Biochemist: The target is a HicB family antitoxin from Chloroflexota, with this sequence: MADVAINAPLVEEGPPVPPEIAAQVEAYLRKPYHKVISGDADEGFLVQVVELPGCMTAAETEAEAIAQLPEAMTLWLEVMLLDGNPIPEADRDPAYSGRLHVRMPKSLHERLVKQADREGTSLNQWVVSLLSLGAGGAD

The starting nanobody, numbered sequentially like the target, is: QVQLQESGGGLVQAGGSLRLSCAASGSLSDFILLGWYRQAPGKQRELVAVIFKGEINYADSVKGRFTISRDNAKNTVYLQMDSLRPEDTAVYYCNAVLKRGPGSNYWGQGTQVTVSS

In silico complex, binder last:
Amino acid sequence: MADVAINAPLVEEGPPVPPEIAAQVEAYLRKPYHKVISGDADEGFLVQVVELPGCMTAAETEAEAIAQLPEAMTLWLEVMLLDGNPIPEADRDPAYSGRLHVRMPKSLHERLVKQADREGTSLNQWVVSLLSLGAGGAD
Amino acid sequence: QVQLQESGGGLVQAGGSLRLSCAASGSLSDFILLGWYRQAPGKQRELVAVIFKGEINYADSVKGRFTISRDNAKNTVYLQMDSLRPEDTAVYYCNAVLKRGPGSNYWGQGTQVTVSS
Repeated sequence: MADVAINAPLVEEGPPVPPEIAAQVEAYLRKPYHKVISGDADEGFLVQVVELPGCMTAAETEAEAIAQLPEAMTLWLEVMLLDGNPIPEADRDPAYSGRLHVRMPKSLHERLVKQADREGTSLNQWVVSLLSLGAGGAD
Repeated sequence: QVQLQESGGGLVQAGGSLRLSCAASGSLSDFILLGWYRQAPGKQRELVAVIFKGEINYADSVKGRFTISRDNAKNTVYLQMDSLRPEDTAVYYCNAVLKRGPGSNYWGQGTQVTVSS
């Protein structure tokens, strides 16, 4: 009789990490890392930690995925810390990548390009400067 | 337990191409996410490409040069890498996340890609 385990990932309980690593993990777990939940009841739910690339887990429900996340984060952090890799900071608002796609009238686009040329800057640099002035206004 | 095995890495000149393969021990339909990450010495591991629920996303640094694909019959995920640059030098890791079940995130052991100038 074949003993076929359902292919559930086994969280391998390795030997305890050094106390310094364990303390660092506990400190990182308390930081305000951002989480994104995606999916549906048919295919399952994925929870990802935005700032920690590849730190994720999945479950049949959102609640289960969220409940599993501290363990997934612990394993991710242990691997990175043991390898001497830097740990990304918890971003105050990682939803803001600094990237924006804007549709505009062709005439405005032409004007922005010509203005950037006159100022001796790239189009992107010019647009950022204009947005900074407008976004910084008190009104 | 899922096993992922990468292959296809090696040394290539700048401007060249490589195709990486990741063979999974289970059906690709069991995974909610399939992807490739890479890590250069002294740098953080970074996303290269991912397939999530049929949608494909690439890191900005590889868009237009790399293509992720899958072959469900062979249970294999591919990364076609064209117009390679020295900055693409890294260990490339296959990643897969199961749709459900406890503990769901799996990684291969990695394959080295070295791009010489």

Structural biologist: Every structure and effect on binding here comes from computation rather than experiment.

Biochemist: Imagine the nanobody with F52L/N105Q/Y106N. How does its affinity compare?

Structural biologist: It's predicted to be lower, so the starting design remains our reference. There, F52 in CDR2 rests against target S38 and L46, N105 in CDR3 hydrogen-bonds to the backbone of target G54 and M56, and Y106 makes no lasting contact. The mutant can't be placed reliably, and no single change can be blamed.

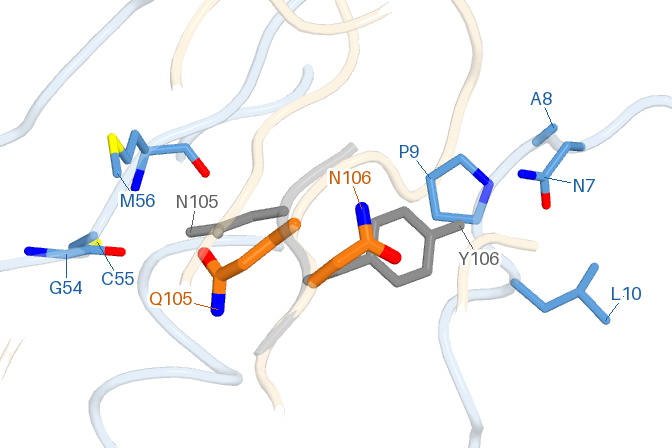
N105Q/Y106N overlaid on the reference pose near target G54, C55 and M56, with old side chains gray, new ones orange and target residues blue. These views use one predicted model apiece and draw its polar contacts as dashes; some don't hold up in repeat predictions, and the text doesn't count them.

Biochemist: Does F52A/N95D/L98Y do anything to binding?

Structural biologist: Yes, it's predicted to weaken it, leaving no clear pose. In CDR3, N95 only grazes target M56, and L98 target A58. Alanine removes the ring at 52, a plausible cost, but the other changes could matter too.

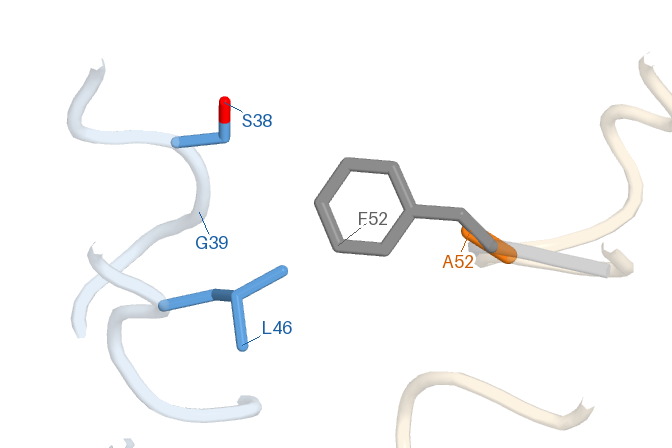
F52A overlaid on the reference pose beside target S38, G39 and L46.

Biochemist: How would you classify S104L?

Structural biologist: As affinity-reducing in the prediction. S104, in CDR3, hydrogen-bonds to target T57 and the backbone of A58. Leucine's side chain can't form hydrogen bonds, which may be why the mutant's placement is uncertain.

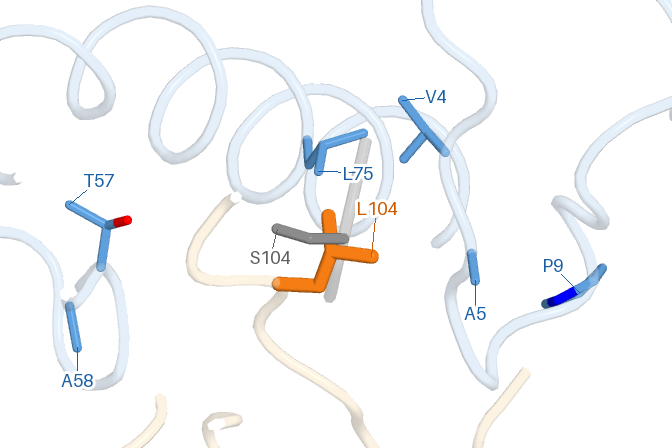
S104L with target T57, A58 and L75.

Biochemist: Tell me whether L98Y/G101Y affects binding.

Structural biologist: It seems to: modelled binding weakens. Both CDR3 residues lightly brush target A58, and G101 also brushes Q68. Two large rings may be hard to accommodate, though no dependable pose shows this.

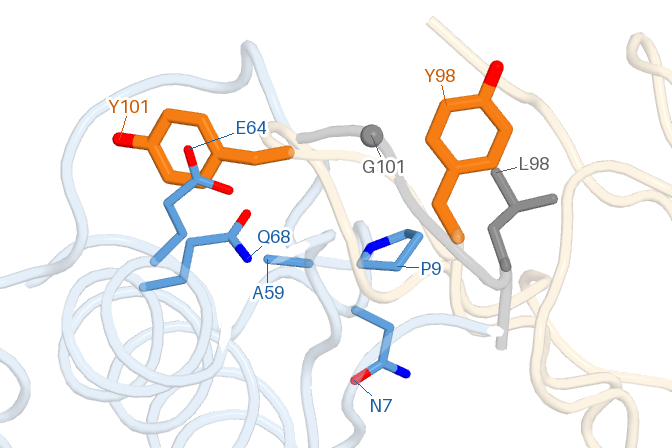
L98Y/G101Y with target A59, E64 and Q68.

Biochemist: Where does F52Y land relative to the reference?

Structural biologist: Above it in predicted affinity, so it becomes the reference. Tyrosine keeps the packing on target S38 and L46 and adds a hydrogen bond to S38. Its hydroxyl probably suits this partly polar patch. Elsewhere, binder N105 gains packing on target M56, while binder I32 loses it on target F45.

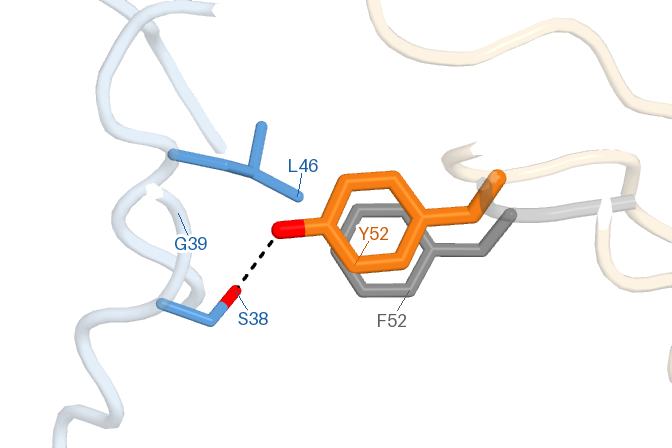
F52Y beside target S38, G39 and L46.

Biochemist: Suppose we add N95G/L98I/G101T. What happens to affinity?

Structural biologist: It's predicted to fall sharply, with no trustworthy pose. These residues have only glancing contacts with target M56, A58 and Q68, which don't explain such a drop. Moving a glycine and adding branched side chains might reshape CDR3.

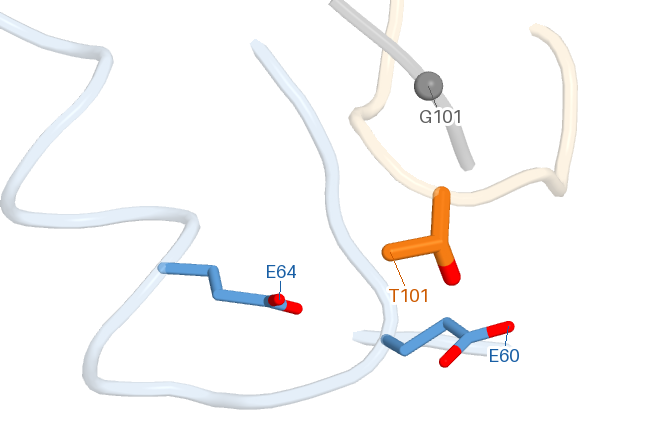
G101T overlaid on the reference pose near target E60 and E64.

Biochemist: Does L98A/K99R make any difference?

Structural biologist: Yes, it strengthens predicted binding, and both mutations are carried forward. Arginine keeps lysine's salt bridge to target E43 and adds a hydrogen bond to that residue's backbone, as its broad guanidinium group allows. A98 skims target A58 just as leucine does, and binder V97 gains packing on target T57. Arginine is the tempting explanation, but it isn't tested alone.

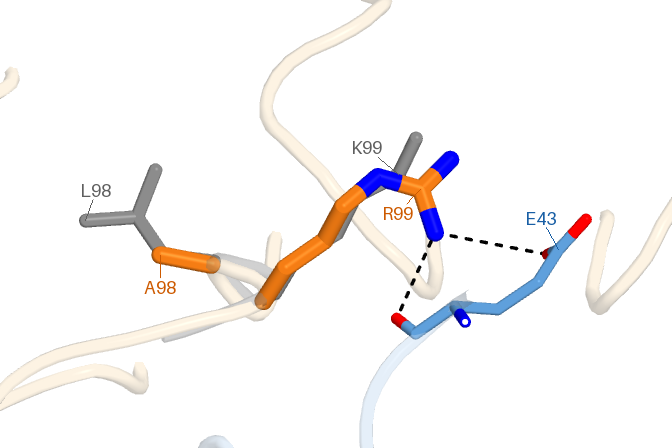
L98A/K99R with target E43.

Biochemist: Is P102Q enhancing, reducing or neutral?

Structural biologist: Affinity-reducing, by the prediction. This CDR3 proline has no steady target contact, and glutamine merely brushes target Q68. Perhaps the loop loses rigidity and gets little in return.

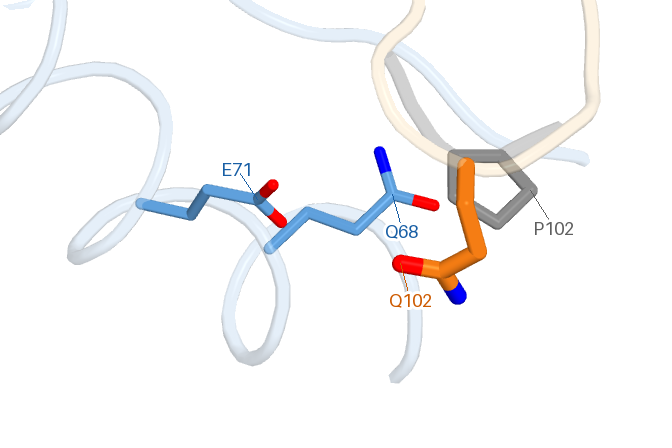
P102Q near target Q68 and E71.

Biochemist: Tell me whether N105Y changes binding.

Structural biologist: It seems to: predicted binding weakens greatly, and the pose becomes unreliable. Asparagine's compact amide suits the backbone of target G54 and M56. A bulky tyrosine probably can't reproduce those hydrogen bonds.

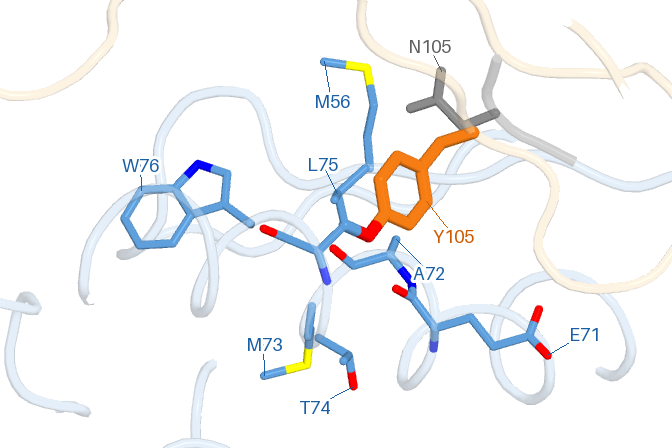
N105Y near target M56, A72 and L75.

Biochemist: Where does S104N fall?

Structural biologist: Above the reference in predicted affinity, so it's kept. Asparagine makes the same hydrogen bonds as serine, to target T57 and the A58 backbone, so the contacts don't explain the gain. Alongside the leucine result, it suggests this site prefers a small polar side chain.

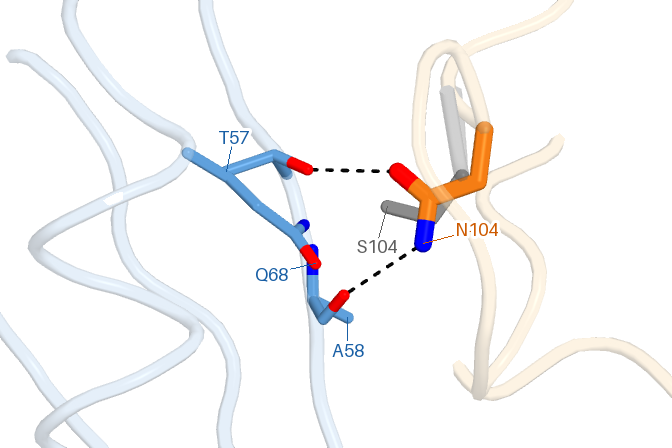
S104N with target T57, A58 and Q68.

Biochemist: Picture the reference with only V97Y. How does it compare?

Structural biologist: Its predicted affinity is much lower, with no convincing pose. V97, in CDR3, nestles against target L46, M56 and T57. I infer that this largely hydrophobic spot fits valine but lacks room for tyrosine.

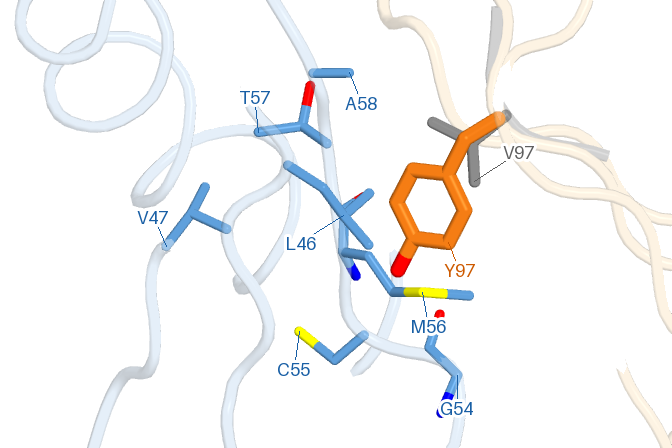
V97Y overlaid on the reference pose among target L46, M56 and T57.

Biochemist: Does I32Q/A98L/N105M have any effect?

Structural biologist: Yes, it's predicted to weaken binding severely, and the placement is unresolved. I32, in CDR1, lies against target G44 and L46, and glutamine makes that contact polar. Position 98 returns to leucine, while methionine removes the amide that bonds to target G54 and M56. That echoes N105Y, but the contributions can't be separated.

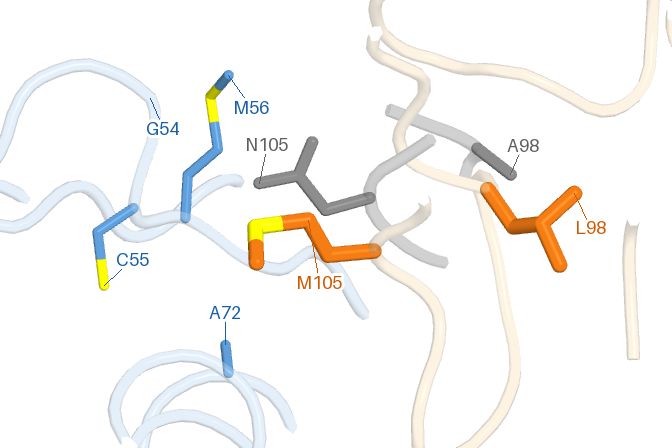
A98L/N105M near target G54, C55 and M56.

Biochemist: How do you classify I56P/N104A?

Structural biologist: As strongly affinity-reducing in the model, without a reliable pose. Alanine loses the polar group facing target T57 and A58. Binder I56 has no persistent target contact, but proline could distort CDR2, so either mutation may be responsible.

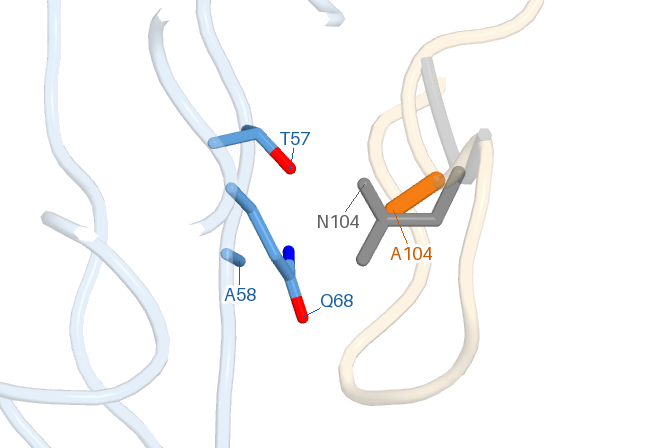
N104A overlaid on the reference pose near target T57, A58 and Q68.

Biochemist: Tell me whether L33V/R99Q/G101D affects binding.

Structural biologist: It appears to: computed binding weakens. In CDR1, V33 adds target L46 to leucine's contact with M56, but binder I32 and V97 both lose their packing on L46, and I32 on target G44 too. Q99 gives up arginine's hydrogen bond to the target E43 backbone, and D101 finds no steady partner. Binder K53 picks up a salt bridge to E43, and binder Q39 meets target N85. Still, making CDR3 more negative plausibly suits this acidic surface poorly.

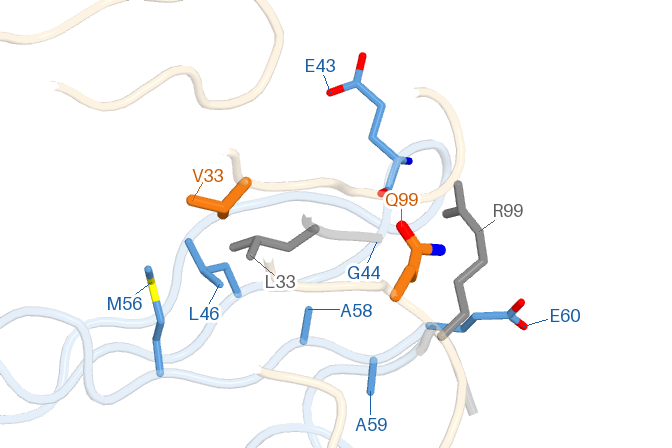
L33V/R99Q with target E43, L46, M56 and E60.

Biochemist: Where does G101Q land?

Structural biologist: Far below the reference in predicted affinity, with no settled pose. Glycine's faint contacts with target A58 and Q68 don't account for that. Every mutant replacing it fares worse, so the loop may need its backbone flexibility.

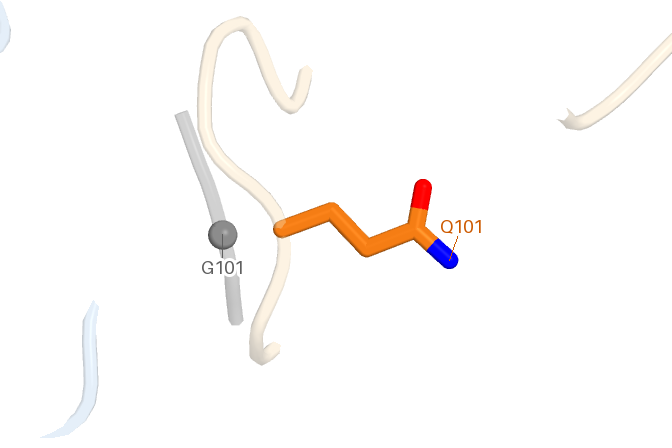
G101Q overlaid on the reference pose, with no target residue close enough to draw.

Biochemist: Imagine L33I/P102R/G103F. How does its affinity compare?

Structural biologist: It's predicted to be higher, making this the new reference. P102 and G103 only skim the target around E71. Now R102 forms a salt bridge with E71 and leans on target V11, while F103 spreads over target V11, E13, E71 and L75. I33 reaches target L46 as well as M56, though binder V97 loses L46. Binder Q39 gains target N85, and the G101 backbone hydrogen-bonds to target Q68. Charge pairing and added hydrophobic contact could repay the loss of proline, but no mutation earns sole credit.

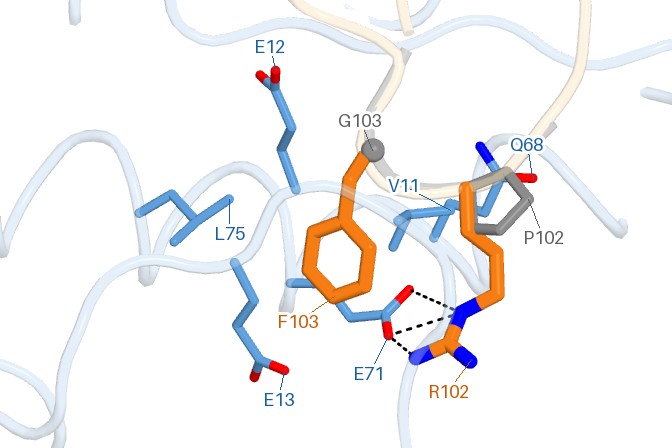
P102R/G103F with target V11, E13, E71 and L75.

Biochemist: Which design is best overall?

Structural biologist: That one, carrying L33I/F52Y/L98A/K99R/P102R/G103F/S104N. It's predicted to bind far better than the starting nanobody, with a confidently modelled interface. Its sequence is: QVQLQESGGGLVQAGGSLRLSCAASGSLSDFIILGWYRQAPGKQRELVAVIYKGEINYADSVKGRFTISRDNAKNTVYLQMDSLRPEDTAVYYCNAVARRGRFNNYWGQGTQVTVSS

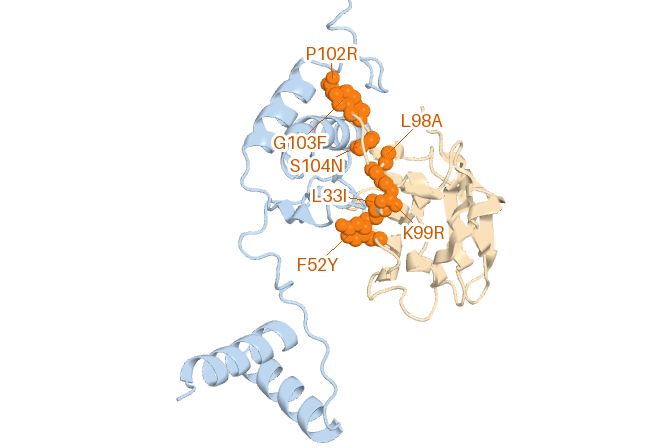
The final complex, with the target pale blue, the binder pale orange and side chains that differ from the start as orange spheres.

Biochemist: So what does this target want from a binder?

Structural biologist: The predictions favor compact hydrophobic residues at binder positions 32, 33 and 97, covering the target strands around L46 and M56, and tyrosine at 52 to pack and hydrogen-bond at target S38. Asparagines at 104 and 105 suit the target stretch from G54 to A58, bonding largely to its backbone.

Around that core, they favor positive side chains by the target's acids: binder K53 at D40, R99 near E43, R100 at E60 and R102 at E71. F103 covers target V11 and L75, though its benefit is seen only in combination. The unmutated framework residues Y37, Q39, Q44, R45 and W107 extend the interface across target P53, G54, M80 and the loop from N85 to P88.

They argue against large rings at binder 97 or 105, nonpolar side chains at 104, replacing G101 and, more tentatively, adding negative charge to CDR3.